# Reshaping a nanobody against a plasmid stabilization protein

The target is a plasmid stabilization protein from Campylobacterota, possibly a single domain of it. The site spans its N-terminal strand, several other strands, and neighboring helices and loops.

Target sequence: MRIEKNPSFNDRLFSILKYIAINNPANAKNFKKELDKKITALLNMPFKYRQSIYHDDINVRDLVFKGYTITYIIDNDIIVIIDIFKWENR

Starting nanobody: QVQLQESGGGLVQPGGSLRLSCAASGFTVDDYLMSWVRQAPGEGREWVSYIRRNSNKAYYARSVKGRFTIARDNVKNTLYLLMDSLKSDDTAVYYCARASGGSSGSIGFFHWGQGTQVTVSS

Modelled complex:
């Protein structure tokens, strides 16, 4: 199993971290550290989180973290991280 | 060196169709996870579609499902996005992206091109 991160996820995560860092750079660092830990844990338990309500596909999952939704796809030996967004903004 | 060159964008009317192309060099398209993303003015990049390596299995954003088709031509080493029933909301710069192919938990950057503009207006 390995993880691949789509550009859309990278762009939105950067914007989120930049927003958090305005008030407290340490909080942004901790947010990224904790999120990376949860994403890495998917390697052992890829179906841990529920099926995404946005894509109607059992292989598309939603990881919820601190009010953000991380959508990912399980594709054989690869976990593709598609996007991160705040659910109230969809 | 890995290079991606998008083309096929243009101005179309609502309900129209376009085929976007992404010519790849420095790697074999079929060996990598390939994706289309798009960026409207003032917005971040939005995921559009994804196709598995060595397969025709594809995934689509809900906003384009049923209207867009991602496909490969392994002879030409080219990725396509076939867009039908275009709407004004589809107006964006479209980018082809290749997964890094890195190790577990990698934070590697996708390789992506300069994009091609699609404008849908009456």
């Amino acid at each position: 199993m390995r993880i691949e991160k789509n550009p859309s996820f990278n762009d939105r995560l950067f914007s989120i971290l930049k927003y958090i860092a305005i008030n407290n750079p340490a909080n942004a660092k901790n947010f990224k550290k904790e999120l990376d830990k949860k994403i890495t844990a998917l390697l052992n338990m890829p179906f841990k989180y529920r099926q995404s309500i946005y894509h109607d596909d059992i292989n598309v999952r939603d990881l919820v973290f601190k009010g953000y939704t991380i959508t990912y796809i399980i594709d054989n030996d690869i976990i593709v991280i598609i996007d991160i967004f705040k659910w109230e903004n969809r | 060196q890995v290079q991606l060159q998008e083309s096929g964008g243009g101005l179309v009317q609502p309900g129209g169709s376009l085929r976007l192309s992404c010519a790849a060099s420095g790697f074999t398209v079929d060996d990598y996870l390939m994706s289309w993303v798009r960026q409207a003015p003032g917005e971040g990049r939005e995921w559009v579609s994804y196709i598995r390596r060595n397969s025709n299995k594809a995934y689509y954003a809900r906003s384009v499902k049923g209207r867009f088709t991602i496909a490969r031509d392994n002879v030409k080493n080219t990725l396509y996005l076939l867009m039908d029933s275009l709407k004004s909301d589809d107006t964006a710069v479209y980018y082809c992206a290749r997964a890094s192919g890195g190790s577990s938990g990698s934070i590697g950057f996708f390789h992506w091109g300069q994009g091609t503009q699609v404008t849908v207006s009456s």

Every structure and outcome here comes from computer models of the interface, and none is measured. Residues are numbered sequentially along each chain, without an antibody numbering scheme. Each trial makes replacements in the binder and compares the result with the baseline, the best design so far.

## 1. R53N/S100R

Binder R53, in CDR2, forms a salt bridge with target D77 and rests on I78, close to the target's like-charged R2. S100, in CDR3, hydrogen-bonds to target E4. Would R53N/S100R make binding worse or better?

Prediction: Worse.

The variant has no reliable pose, so its contacts are unknown. Losing the salt bridge may outweigh any relief from charge repulsion, or arginine may crowd position 100.

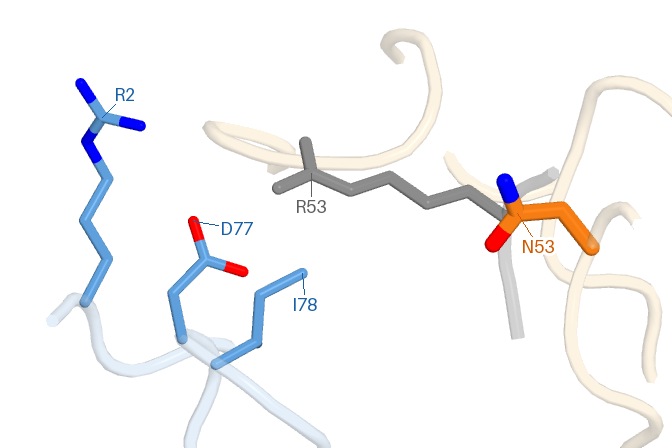
R53N beside target R2, D77 and I78, with the old side chain gray, the new one orange and target residues blue. Each close-up shows one of several predicted models, with close polar atoms joined by dashes; the text goes by what most predictions agree on, which may be fewer bonds.

## 2. S100Y/S104W

In CDR3, S100 bonds to target E4, while S104 only grazes target M1 and R2. What is the expected outcome of S100Y/S104W?

Prediction: Greatly diminished binding.

No dependable complex emerges. Two large rings in place of small serines may be more than this loop can fit against the target.

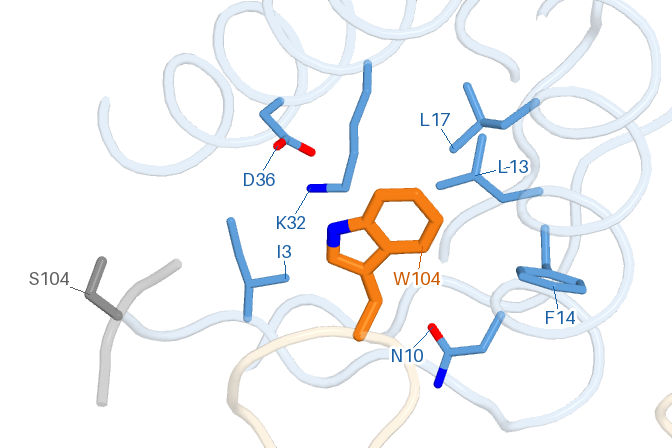
S104W overlaid on the baseline pose, near target residues including I3, N10, L13 and F14.

## 3. Y50F/G108I

Y50, in CDR2, lies against target I73 and V80 and hydrogen-bonds to D75. G108, in CDR3, has no consistent partner. Does Y50F/G108I damage binding?

Prediction: It does, severely.

The binder cannot be placed with confidence. Phenylalanine lacks the hydroxyl that bonds to target D75, and isoleucine restricts a backbone that glycine leaves flexible. Either could be responsible.

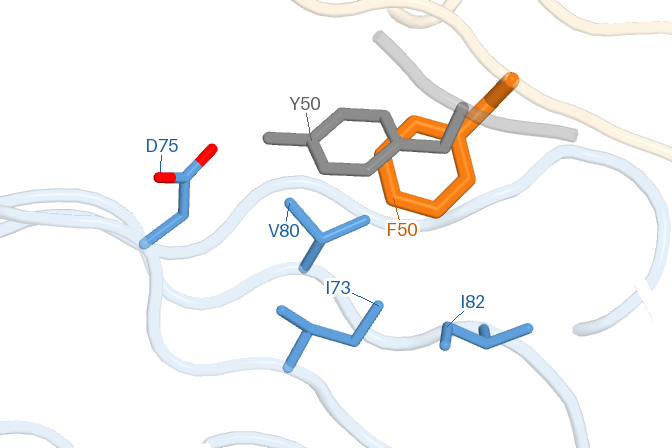
Y50F among target I73, D75, V80 and I82.

## 4. S35M/S106D

S35, in CDR1, hydrogen-bonds to target N6, and S106, in CDR3, brushes target I3. Is the effect of S35M/S106D on affinity positive, negative or null?

Prediction: Negative.

With the pose uncertain, only chemistry offers a guess: methionine cannot reproduce serine's hydroxyl bond, and aspartate brings a charge near a hydrophobic residue.

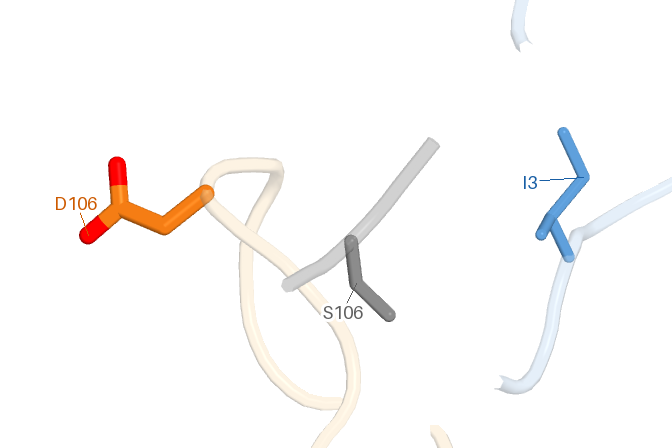
S106D overlaid on the baseline pose, beside target I3.

## 5. Y59W/G105R

Y59, in CDR2, sits against target D57, V60 and I73. G105, in CDR3, just reaches target L43. Is Y59W/G105R expected to increase affinity?

Prediction: Yes, an increase is expected. Both replacements enter the baseline.

W59 stays on target I73 and hydrogen-bonds to D57. R105 lies along target L43, hydrogen-bonds to N44 and pairs its backbone with that of M1, while binder R53 leaves target I78. Both new side chains combine a packing surface with a hydrogen-bond donor, which plausibly suits these mixed patches, but their contributions cannot be separated.

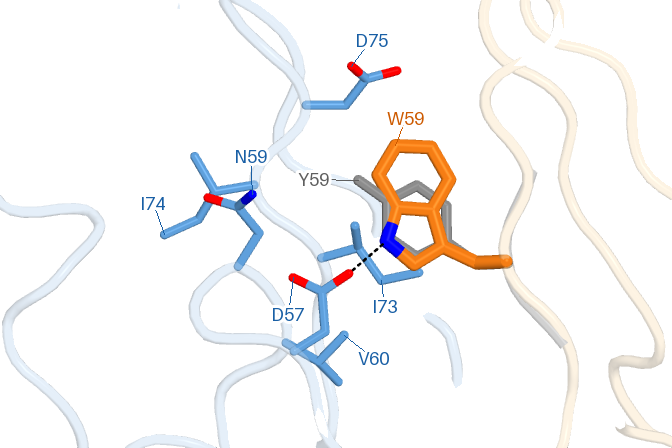
Y59W with nearby target residues, including D57, V60, I73 and D75.

## 6. S100K/I107P

Binder S100 bonds to target E4, and I107, further along CDR3, contacts target I3 and K5. Does S100K/I107P leave binding intact?

Prediction: No, it impairs binding.

K100 only skims target R2 and E4, and P107 hardly reaches I3. The backbone bonds from binder R105 and S106 to target M1 and I3 vanish, as does binder S35's bond to target N6. Proline may bend the loop away from the target's first strand, though lysine could share the blame.

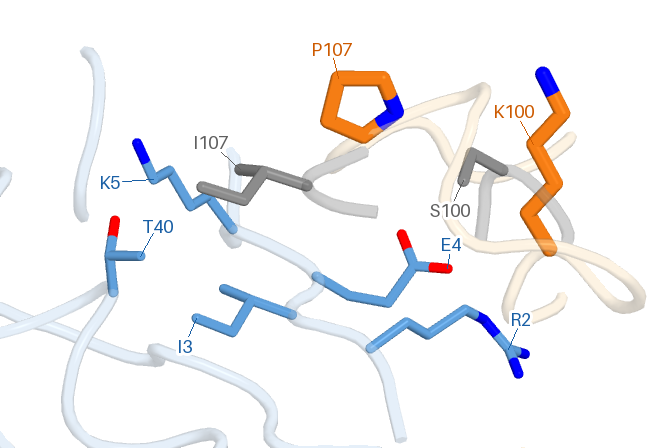
S100K and I107P near target R2, I3, E4, K5 and T40.

## 7. F109D

F109, in CDR3, leans on target K5 and N10. Would F109D make the nanobody a worse binder or a better one?

Prediction: Better. D109 joins the baseline.

Aspartate forms a salt bridge with target K5 and a hydrogen bond with N10. Binder L33 also gains contact with target I78, and binder I107 with target T40. This lone replacement suggests that a carboxylate suits a lysine and an amide better than a hydrophobic ring does.

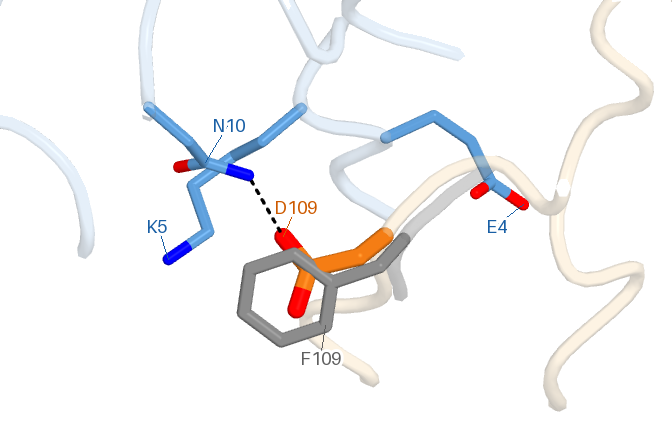
F109D beside target E4, K5 and N10.

## 8. L33N/Y50V

L33, in CDR1, touches target I78. Binder Y50 covers target I73, D75 and V80 and hydrogen-bonds to D75. What should we expect from L33N/Y50V?

Prediction: Much weaker binding.

The modelled pose is unreliable. Both replacements remove hydrophobic surface facing the target's strands, and valine, like phenylalanine in trial 3, lacks the hydroxyl. Y50 looks valuable, although neither trial changes it alone.

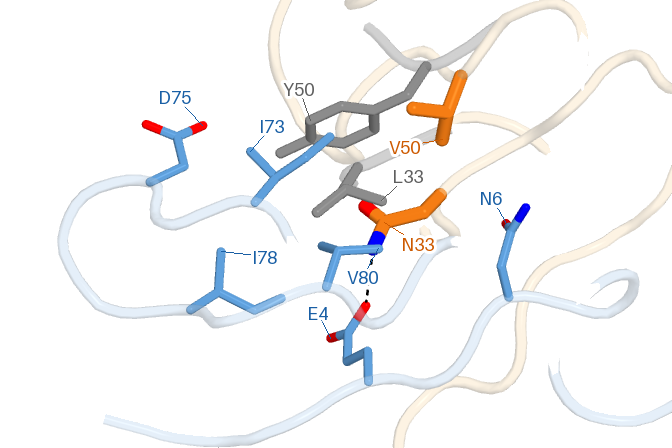
L33N and Y50V with target residues including I73, D75, I78 and V80.

## 9. D109R/F110L

Binder D109 pairs with target K5 and N10. Its neighbor F110 nestles among target E4, K5, N6, P7 and V80, sharing a backbone hydrogen bond with K5. Does D109R/F110L harm binding?

Prediction: It does; binding suffers badly.

R109 finds no stable partner, and L110 keeps only target P7. Binder Y50 gains contacts with target N6 and I82 but loses its bond to D75. Target K5 probably repels arginine, while leucine may underfill the ring's space.

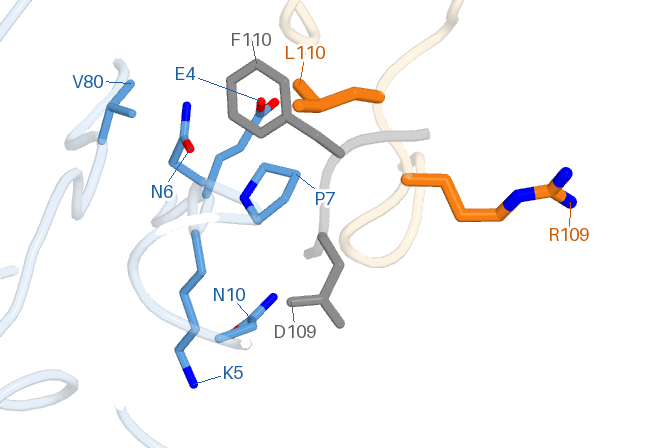
D109R and F110L near target E4, K5, N6, P7, N10 and V80.

## 10. R52Y/R105Y

R52, in CDR2, makes a salt bridge with target D75, and binder R105 engages target M1, L43 and N44. Is the effect of R52Y/R105Y positive, negative or null?

Prediction: Strongly negative.

There is no trustworthy pose to inspect. Tyrosine cannot supply the salt bridge at 52, and its rigid ring may be unable to follow arginine's path at 105.

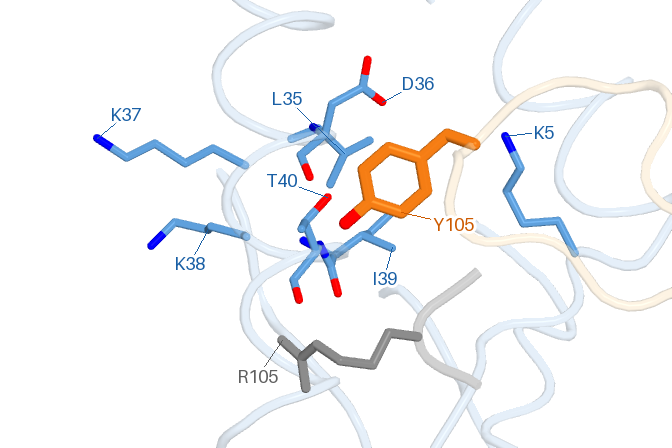
R105Y overlaid on the baseline pose, near target K5 and the stretch from L35 to T40.

## 11. A99H/S106M

In CDR3, A99 touches target E4, and S106 shares a backbone hydrogen bond with target I3. Should A99H/S106M raise affinity?

Prediction: No; a large decrease is expected.

H99 adds a hydrogen bond to target E4, but M106 loses the backbone pairing and merely grazes target R2. Binder S35 and Y50 lose their bonds to target N6 and D75, respectively. The added bulk may unsettle the surrounding fit by more than the new bond repays.

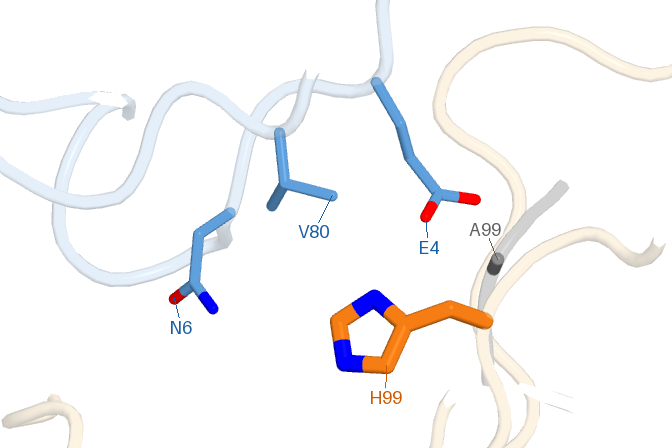
A99H beside target E4, N6 and V80.

## 12. R105G/F110W

Binder R105 reaches target M1, L43 and N44, while F110 lies against target V80 and the stretch from E4 to P7. Does binding come through R105G/F110W intact?

Prediction: No, it is heavily impaired.

G105 retains the backbone bond to target M1 but gives up L43 and N44. W110 hydrogen-bonds to target E4 and the K5 backbone, yet loses V80. Binder S106 also unpairs from target I3. The missing arginine, the larger ring or both may loosen CDR3.

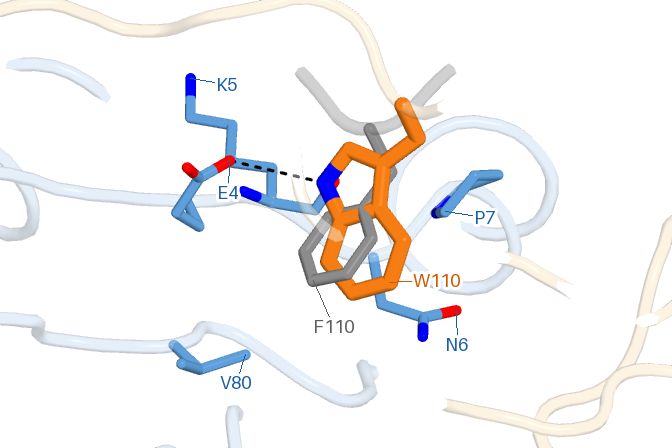
F110W among target E4, K5, N6, P7 and V80.

## 13. R105Y/F110T

The same binder pair, R105 and F110, links CDR3 to target L43 and N44 and to the target's N-terminal segment. Would R105Y/F110T make binding worse or better?

Prediction: Far worse.

The binder shifts position. Y105 has no lasting contact, T110 touches only target P7, and framework R45 loses its packing against target P7 and D11. Weakening both CDR3 anchors seems to disturb the wider interface.

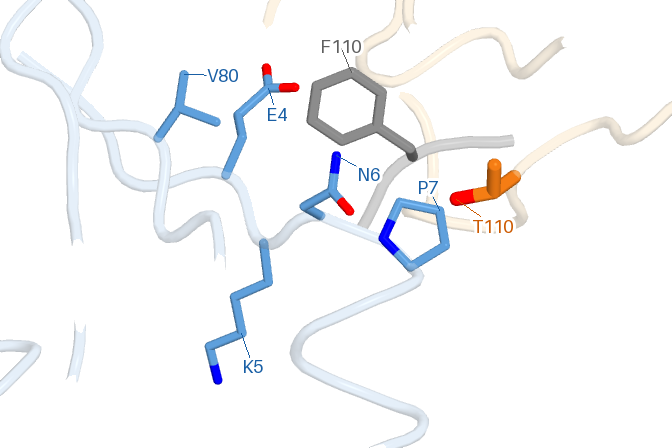
F110T with target E4, K5, N6, P7 and V80.

## 14. S106E/F110L

Binder S106 and F110 make backbone bonds to target I3 and K5, respectively, and the F110 ring packs nearby. What outcome is expected of S106E/F110L?

Prediction: Sharply diminished binding.

Neither new residue holds on to the target, and binder G101 loses its backbone bond to target E4. As in trials 4 and 11, a larger residue at 106 accompanies a loss, but the missing ring could explain this one too.

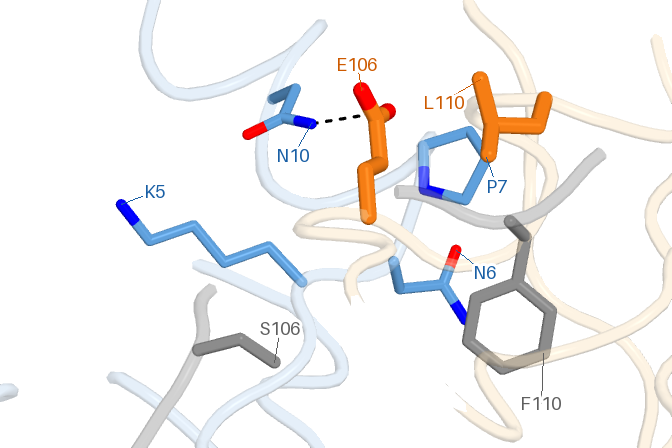
S106E and F110L near target K5, N6, P7 and N10, with the baseline binder overlaid on the variant's pose.

## 15. Y32A/N54G

Neither Y32, in CDR1, nor N54, in CDR2, has a persistent contact with the target. Does Y32A/N54G damage binding?

Prediction: It doesn't; binding improves greatly. Both replacements pass into the baseline.

A32 and G54 also stay off the target. Elsewhere, binder L33, V37 and W47 gain packing against target E4, P7 and I73, respectively, while binder S100 and S104 lose hydrogen bonds to target E4 and M1. The contacts do not clearly explain so large a gain. Smaller residues may let the loops settle more comfortably.

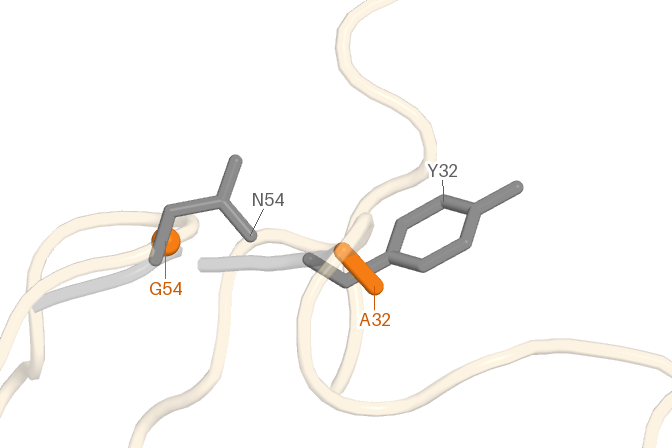
Y32A and N54G, with no target residue near enough to draw.

## 16. S35R/S104H

Binder S35 hydrogen-bonds to target N6, and S104 lightly touches target M1 and R2. Is the effect of S35R/S104H on affinity positive, negative or null?

Prediction: Negative, by a wide margin.

R35 keeps the bond to target N6 and adds a salt bridge with E4, while H104 finds no regular partner. Other contacts rearrange, with binder V37, W47 and R105 losing target P7, I73 and M1, respectively. Despite its complementary charge, arginine may be too long for position 35, though histidine is not ruled out.

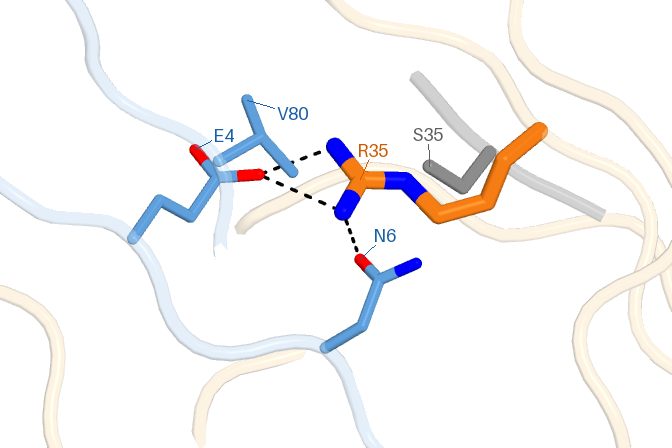
S35R beside target E4, N6 and V80.

## 17. R105F

Binder R105 rests on target L43 and bonds to N44 and the M1 backbone. Is R105F expected to increase affinity?

Prediction: No; a steep decrease is expected.

F105 only brushes target R2, and binder I107 loses target L43. Gains at binder R53 and F110 do not compensate. This replacement isolates position 105, suggesting that arginine's reach and polar tip do something a hydrophobic ring cannot.

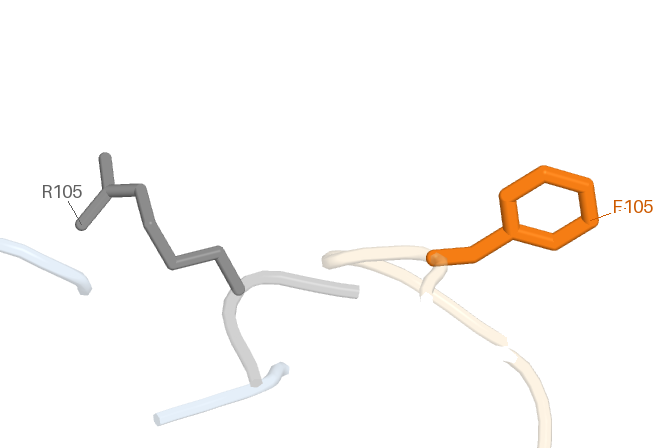
R105F with the baseline binder overlaid on the variant's pose and no target residue within drawing range.

## What the predictions favor

The best design is the one from trial 15. It carries Y32A/N54G/Y59W/G105R/F109D and is predicted to bind far better than the start, with a confidently modelled interface.

Final sequence: QVQLQESGGGLVQPGGSLRLSCAASGFTVDDALMSWVRQAPGEGREWVSYIRRGSNKAWYARSVKGRFTIARDNVKNTLYLLMDSLKSDDTAVYYCARASGGSSRSIGDFHWGQGTQVTVSS

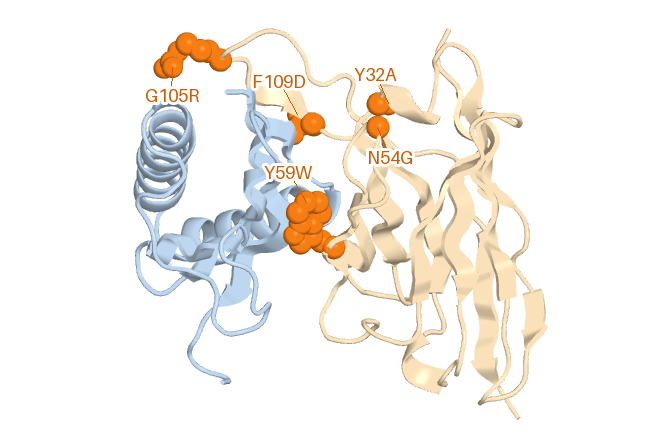
The whole final complex, with the target pale blue, the binder pale orange and side chains that differ from the start as orange spheres.

The predictions favor a CDR3 whose backbone pairs with the target from M1 to K5, supported by matching side chains. The clearest preferences are arginine at binder position 105, reaching target L43 and N44, and aspartate at 109, facing target K5 and N10. Binder I107 and F110 supply hydrophobic packing, although they are only tested alongside other replacements.

Across the target's I73, D75 and V80, the models favor aromatic residues that can also donate a hydrogen bond, namely binder Y50 and W59, with R52 supplying a positive charge. Binder L33 covers target I78. Away from the contact surface, the small residues A32 and G54 are favored as a pair.

The predictions argue against aromatic rings at binder position 105. More tentatively, they disfavor positive charge at 109, proline at 107, replacing Y50 or F110, and adding bulk at 35, 99, 100, 104, 106 or 108. A new hydrogen bond or salt bridge appears to be a poor trade if CDR3 loses backbone pairing with the target.